# Shaping a nanobody to a helical face of a DUF2007 protein

The site on this DUF2007 domain-containing protein from Alphaproteobacteria posed a problem of mixed chemistry. Its helices displayed hydrophobic side chains right beside acidic and basic ones, so a binder had to cover nonpolar surface without stranding charges away from water or a partner.

Target sequence: MKELIRTNDAVLLSFAESLMKDAGIPCLIADRDMSILEGSLGLLPRRFLVADDDADRARRILIDAGLEKELRQ

Starting nanobody (VHH): DVQLVESGGGLVQPGGSLRLSCAASGFTSSDVGLGWFRQAPGKEREFIGTIHLKYGPIWYAVSEKGRFTISRDNSKNTLYLQMNSLRPEDTAVYYCARFVREGRYTYRWYWGQGTLVTVSS

A model of the two together, with the target as the first chain:
């Protein structure tokens, strides 16, 4: 799995997930359910993950959408 | 035929507010998102924010968070940009844009003509 985004911006994660759904790319948001269950702010940033084989395509989509500044290396 | 019609630009004083509108028509299943960009004189086009047309999340570029609000009319696919506490630095041509899927993994922004916002000090 490759981490493409690390953020506390829940809306960014939801938007990125929507773009992956459009492209048919499976993705994972780590700690989403933990944050909901605890009801806390979640001090650790959430992680947006895709399979290694999908990483280049997913990154290109996110860059094309204007999210380049949000991407991890 | 997809058309983007921006309106609401004009001259406004510093500290003032302005609401831009983008009427979008002719969407197909290839249309993924609708958003706002701006380009100030001598600068690169800057992303403001976008909405995913199918799923609905609205995302903002970090630098303008809190002063600008994007909203939409669900029934009409009209996108709005509410700009508050305007500064001379906000002077730019503001573009409505559509994010379009052109291939399985190929996407592109298409821009309207833009509307000029001038914040006069």
């Amino acid at each position: 799995m490759k981490e493409l985004i690390r953020t506390n911006d829940a809306v960014l994660l939801s938007f990125a997930e929507s773009l992956m759904k459009d492209a048919g790319i499976p993705c994972l948001i780590a700690d989403r359910d933990m944050s909901i269950l605890e009801g806390s702010l979640g001090l650790l940033p959430r992680r947006f993950l895709v399979a290694d084989d999908d990483a280049d395509r997913a990154r290109r989509i996110l860059i094309d959408a204007g999210l380049e500044k949000e991407l991890r290396q | 035929d997809v058309q983007l019609v921006e309106s609401g630009g004009g001259l406004v004083q510093p500290g003032g507010s302005l609401r831009l509108s983008c009427a979008a028509s002719g969407f197909t299943s290839s249309d993924v998102g609708l958003g706002w960009f701006r380009q100030a004189p001598g600068k690169e086009r800057e992303f403001i924010g976008t909405i995913h047309l199918k799923y609905g999340p609205i995302w903002y570029a970090v630098s303008e968070k809190g002063r600008f609000t994007i909203s939409r009319d669900n029934s009409k696919n009209t996108l709005y940009l509410q700009m508050n506490s305007l500064r001379p630095e906000d002077t730019a041509v503001y573009y409505c844009a559509r994010f379009v899927r052109e291939g399985r993994y190929t996407y592109r922004w298409y821009w309207g003509q833009g509307t000029l916002v001038t914040v006069s000090s």

All structures, and every judgment of whether a mutation strengthened, weakened or preserved binding, came from computation rather than experiment. Numbering is sequential along each chain and follows no antibody scheme.

In the starting model, the binder's CDR2 lay around target F15, while CDR3 reached across to target I61 and A65. Binder V32, H52 and R101 converged on target D22. Each variant was made from the baseline, meaning the best design up to that point, and all mutations were in the binder.

## H52M+I58V

H52M+I58V was predicted to be beneficial and became the baseline. In CDR2, H52 had rested against target F15 and S18 and hydrogen-bonded to target D22. Methionine gave up that bond but extended to target L19. Meanwhile, binder R101 traded a backbone hydrogen bond for a salt bridge with target D22, and binder Y107 gained a hydrogen bond to the same residue, so the acid apparently found replacement partners. Position 58 only grazed target V11 before and after, making H52M the likelier contributor, although it was not isolated.

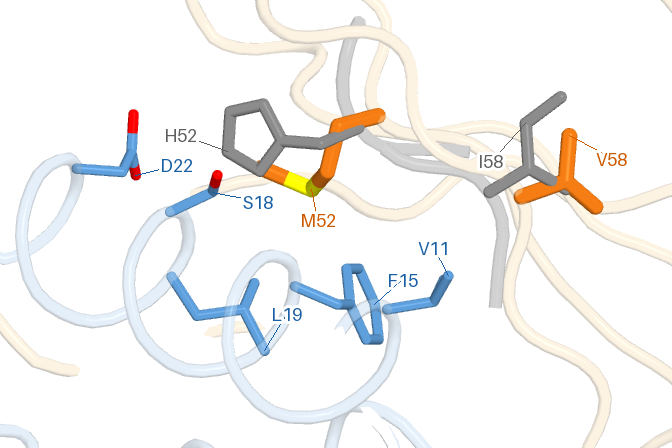
H52M+I58V near target V11, F15, S18, L19 and D22, with old side chains in gray, new ones in orange and target residues in blue. These views use one predicted model apiece and draw its polar contacts as dashes; some don't hold up in repeat predictions, and the text doesn't count them.

## F99L+T106S

With F99L+T106S in CDR3, the modelled interaction got stronger, and both mutations were kept. F99 had touched target L19, D64 and A65, whereas leucine retained only A65. T106 had no consistent contact, and serine merely brushed target D64. These contacts did not explain the gain, though a smaller residue at 99 may have let the loop settle more comfortably.

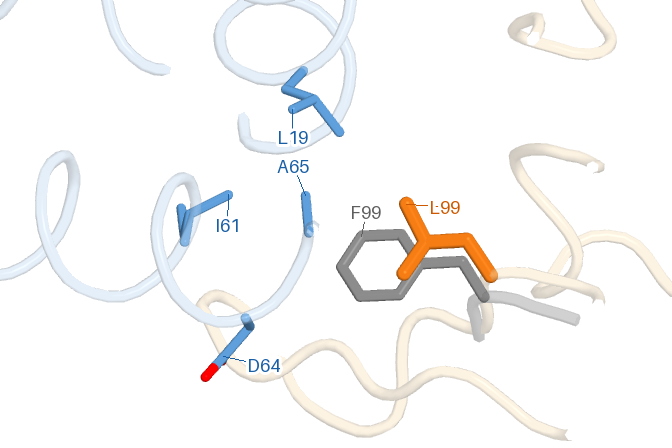
F99L beside target L19, I61, D64 and A65.

## R104W+Y105L

R104W+Y105L was expected to hurt badly, so the baseline stood. Neither arginine nor tryptophan at CDR3 position 104 engaged the target consistently. Y105, however, had spanned target I25, R57 and I61, and leucine reached only R57. A flat ring can cover both aliphatic side chains and the stem of an arginine, so lost coverage was a plausible cause, though the tryptophan may also have disturbed the loop.

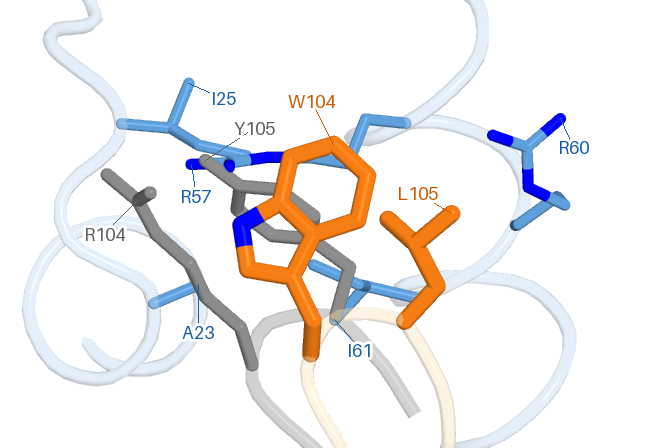
R104W+Y105L with target A23, I25, R57, R60 and I61.

## Y55L+R101S

For Y55L+R101S, predicted affinity was much lower, and the pair was dropped. Position 55 in CDR2 skimmed target S18 with either side chain. The clearer change was in CDR3, where R101 had formed the salt bridge with target D22 and the short, neutral serine hardly reached it. Leaving that carboxylate without a countercharge probably accounted for much of the loss.

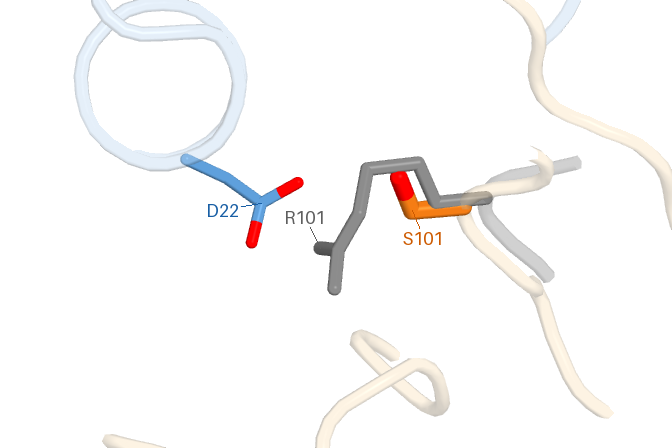
R101S next to target D22.

## V32L+Y107L

V32L+Y107L was predicted to stabilize the complex and was carried forward. In CDR1, leucine leaned on target D22 as valine had. In CDR3, Y107 had contacted target D22, A23 and I61, with a hydrogen bond to D22. L107 instead lay against target I61 and D64 and preserved the backbone hydrogen bond to D64. The tyrosine's bond to target D22 therefore looked dispensable, perhaps because binder R101 already paired with that acid.

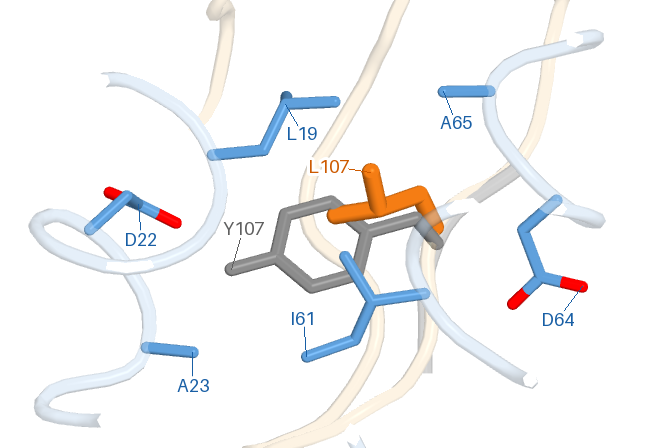
Y107L among target L19, D22, A23, I61, D64 and A65.

## T50A+P57L+Y105N

T50A+P57L+Y105N was predicted to be strongly deleterious and was discarded. In the baseline, T50 touched target F15, P57 touched target V11, and Y105 covered target A23, I25, R57 and I61. The variant could not be placed reliably on the target, so its contacts were unknown. A small polar asparagine seemed a poor substitute for the broad ring, but either CDR2 mutation could have contributed.

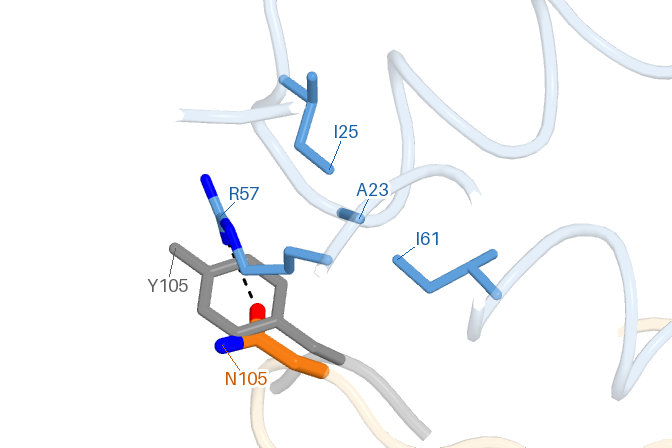
Y105N with target A23, I25, R57 and I61.

## M52G+R101G+R104S

After M52G+R101G+R104S, the modelled interaction got far weaker, and the baseline was retained. No trustworthy binding geometry emerged. M52 had covered target F15, S18 and L19, R101 had paired with target D22, and R104 had only grazed target A23. The glycines removed a hydrophobic contact and a countercharge together, and probably loosened both loops as well.

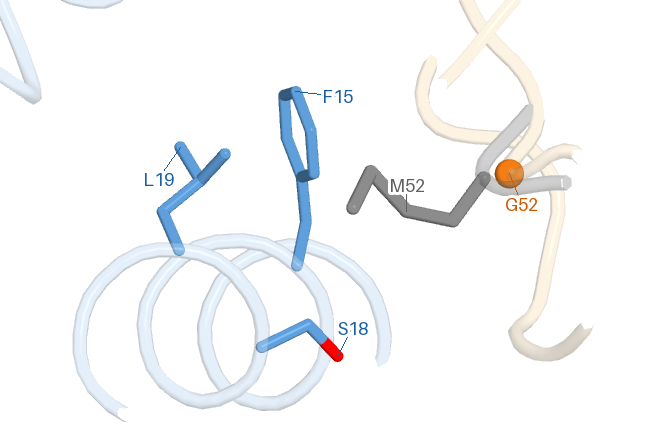
M52G, overlaid on the earlier design's pose, with target F15, S18 and L19.

## M52H+P57L+R104I

M52H+P57L+R104I was expected to hurt and was not adopted. Histidine recovered its hydrogen bond to target D22 but lost target L19, while binder R101 slipped from its salt bridge back to a bond with the D22 backbone. This reversed the switch seen with H52M, suggesting that histidine and arginine competed for the carboxylate. Position 57 moved from target V11 to S14, and position 104 stayed at the fringe of target A23.

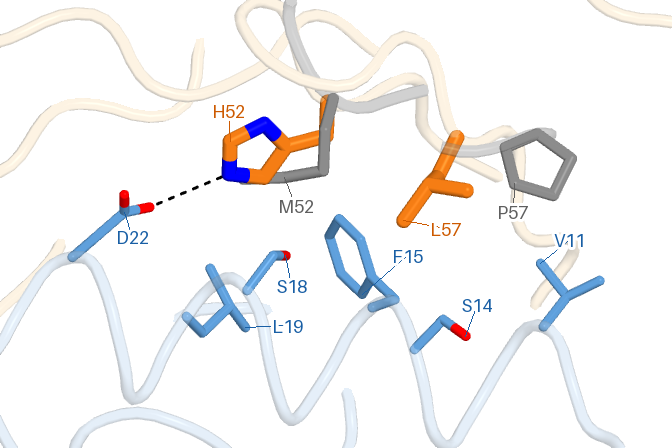
M52H+P57L near target V11, S14, F15, S18, L19 and D22.

## L32N+L107F

Predicted affinity was lower for L32N+L107F, which left the baseline unchanged. Asparagine replaced leucine's packing against target D22 with a hydrogen bond. F107 kept target I61 and reached L19 but lost its contact and backbone bond with D64, and binder M52 came away from target L19. The new polar bond may not have repaid the cost of shedding water, or the ring may have crowded its neighbors.

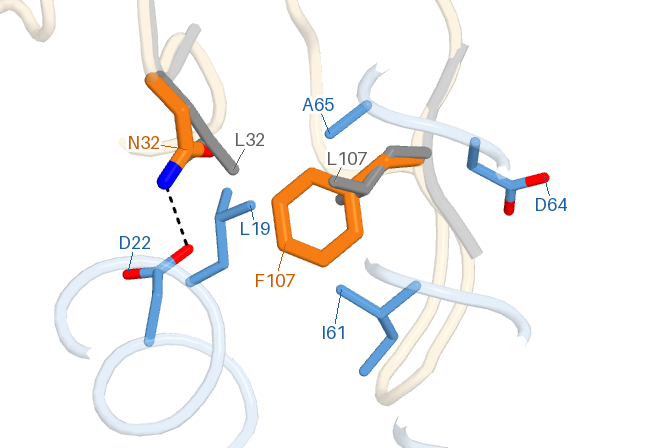
L32N+L107F with target L19, D22, I61, D64 and A65.

## Y105L+L107F

Y105L+L107F was predicted to destabilize the complex severely and was rejected. Y105 had covered target A23, I25, R57 and I61, with L107 alongside on target I61 and D64. The variant gave no dependable arrangement to compare. Each mutation had already appeared in an unfavorable pair, and a ring at 107 evidently did not make up for removing the one at 105.

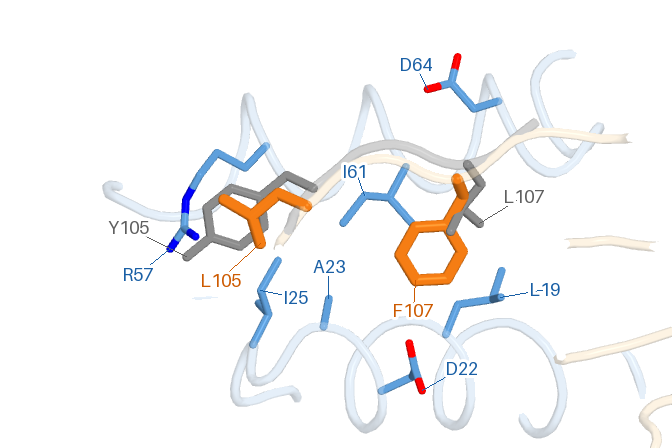
Y105L+L107F beside target L19, D22, A23, I25, R57, I61 and D64.

## M52V+Y55I+P57L

The CDR2 combination M52V+Y55I+P57L was expected to help and became the baseline. Valine kept target F15 but released S18 and L19, and binder L32 picked up the L19 contact. I55 met target S14, where Y55 had lacked a steady partner, and L57 sat against target V11 as proline had. The aliphatic side chains seemed to share this helix more effectively as a group. P57L had also appeared in two unfavorable variants, a reminder that one mutation cannot be judged from a combined result.

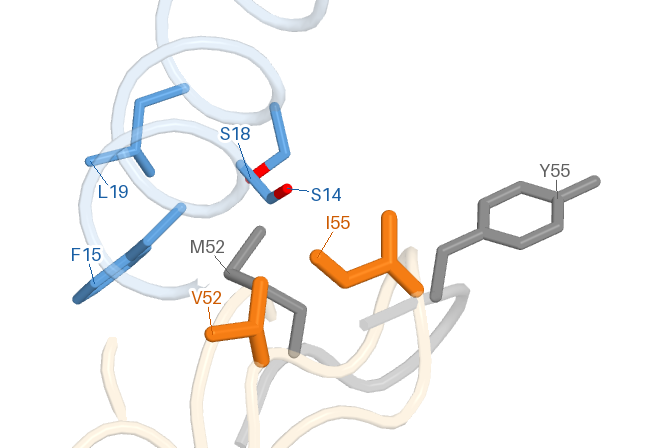
M52V+Y55I with target S14, F15, S18 and L19.

## K54R+Y105F

K54R+Y105F was predicted to be neutral, so it was not carried forward. In CDR2, K54 had only brushed target S18 and D22, whereas arginine settled against both and formed a salt bridge with D22. That brought no evident net gain, possibly because binder R101 already supplied a countercharge. F105 retained the tyrosine's contacts with target A23, I25, R57 and I61, suggesting that the ring mattered more than the hydroxyl.

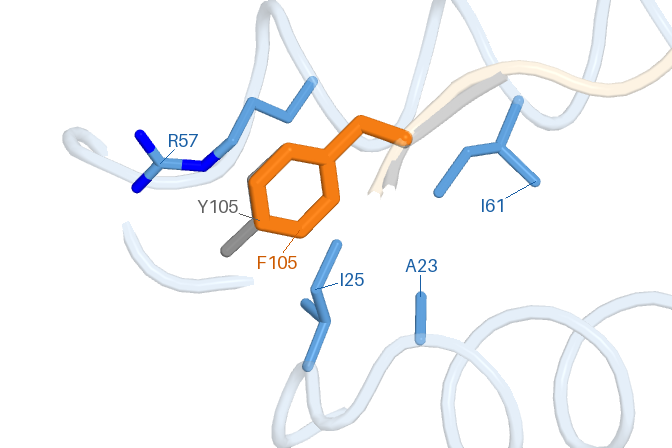
Y105F against target A23, I25, R57 and I61.

## I55L+R104Q

I55L+R104Q left predicted affinity about the same, and the baseline stayed. L55 kept target S14 and added S18, while Q104 turned a glancing contact with target A23 into a hydrogen bond to its backbone. Such additions may be worth little at the edge of an interface, where water competes for polar groups.

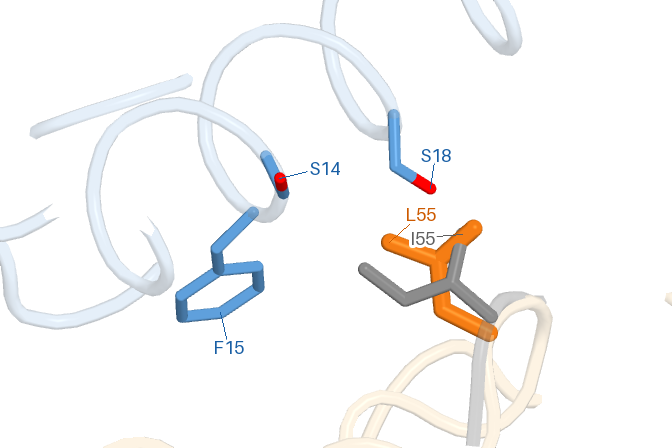
I55L near target S14, F15 and S18.

## V52Y+W109D

The modelled interaction became much weaker with V52Y+W109D, and neither mutation was kept. V52 had touched target F15, while W109 in CDR3 lay on target A65 and hydrogen-bonded to its backbone. No reliable placement was found for the variant. Tyrosine may have been too bulky at 52, and aspartate both removed the indole and put negative charge near target D64. Either could have driven the loss.

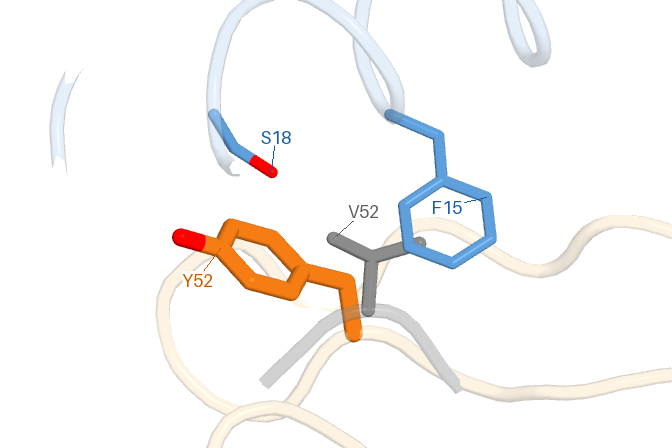
V52Y, superimposed on the earlier design's pose, with target F15 and S18.

## R101E+L107Y

R101E+L107Y was predicted to be highly deleterious and was set aside. R101 had paired with target D22, and L107 had contacted target I61, D64 and A65, but the variant's binding mode was too uncertain to read. Since earlier baselines had accommodated tyrosine at 107, suspicion fell mainly on the charge reversal, which would have set one carboxylate against another.

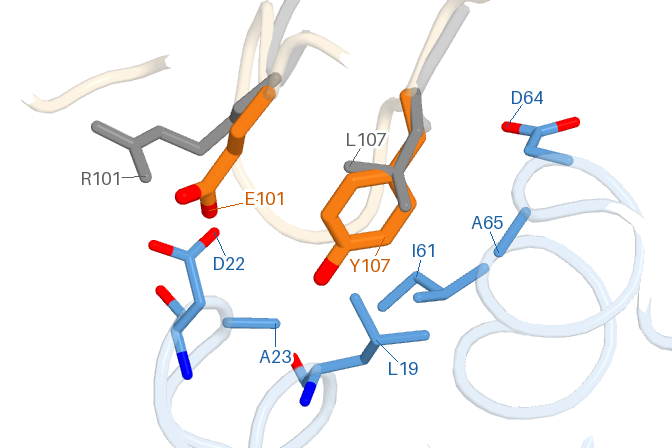
R101E+L107Y, laid onto the earlier design's pose, with target L19, D22, A23, I61, D64 and A65.

## Y105F+S106F

With Y105F+S106F, the modelled interaction was essentially unchanged, and the baseline was retained. Phenylalanine at 105 again preserved the contacts with target A23, I25, R57 and I61. S106 had skimmed target R60 and D64, and F106 only grazed D64. Binder L107 lost its contact and backbone bond with target D64 without an evident net cost, so that bond did not appear essential.

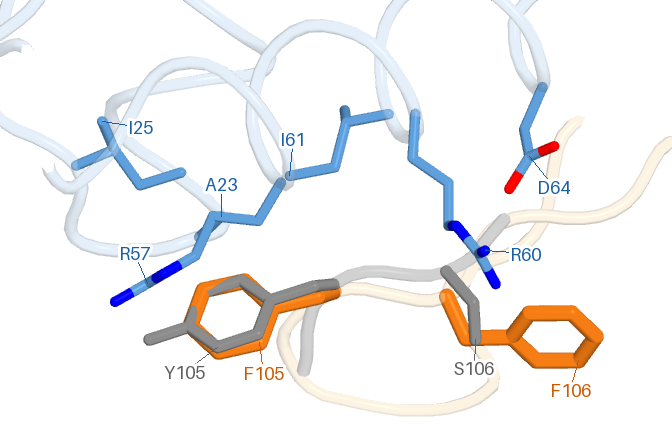
Y105F+S106F with target A23, I25, R57, R60, I61 and D64.

## The final design and what the predictions favored

The best design overall carried V32L+H52V+Y55I+P57L+I58V+F99L+T106S+Y107L relative to the start. Its predicted affinity was much higher, and its interface was modelled with confidence.

Final sequence: DVQLVESGGGLVQPGGSLRLSCAASGFTSSDLGLGWFRQAPGKEREFIGTIVLKIGLVWYAVSEKGRFTISRDNSKNTLYLQMNSLRPEDTAVYYCARLVREGRYSLRWYWGQGTLVTVSS

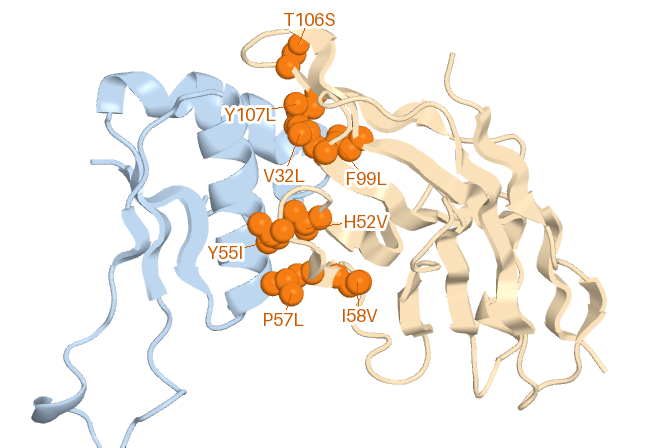
The whole final complex, with the target in pale blue, the binder in pale orange and side chains that differ from the start as orange spheres.

The predictions favored a largely hydrophobic binder surface with a well-placed positive charge. That meant arginine at binder position 101 to pair with target D22, and tyrosine or phenylalanine at 105 to cover target A23, I25, R57 and I61. Around these, they favored moderate aliphatic side chains: leucine at binder positions 32, 57, 99 and 107, valine at 52, and isoleucine or leucine at 55. All of these preferences were inferred from combined mutations.

The favored interface also retained binder W109 on target A65, binder T50 on target F15, and binder F47 on target G66. Binder W59 hydrogen-bonded to target D9 and covered target V11, L12, F15, L67 and E70, although, like F47, it was never varied.

The predictions disfavored combinations that removed or reversed the charge at 101, took the ring from 105 or 109, or put glycine, histidine or tyrosine at 52. Extra hydrogen bonds and salt bridges brought no evident benefit, so once target D22 had its countercharge, the better prospect was a close nonpolar fit along the helices.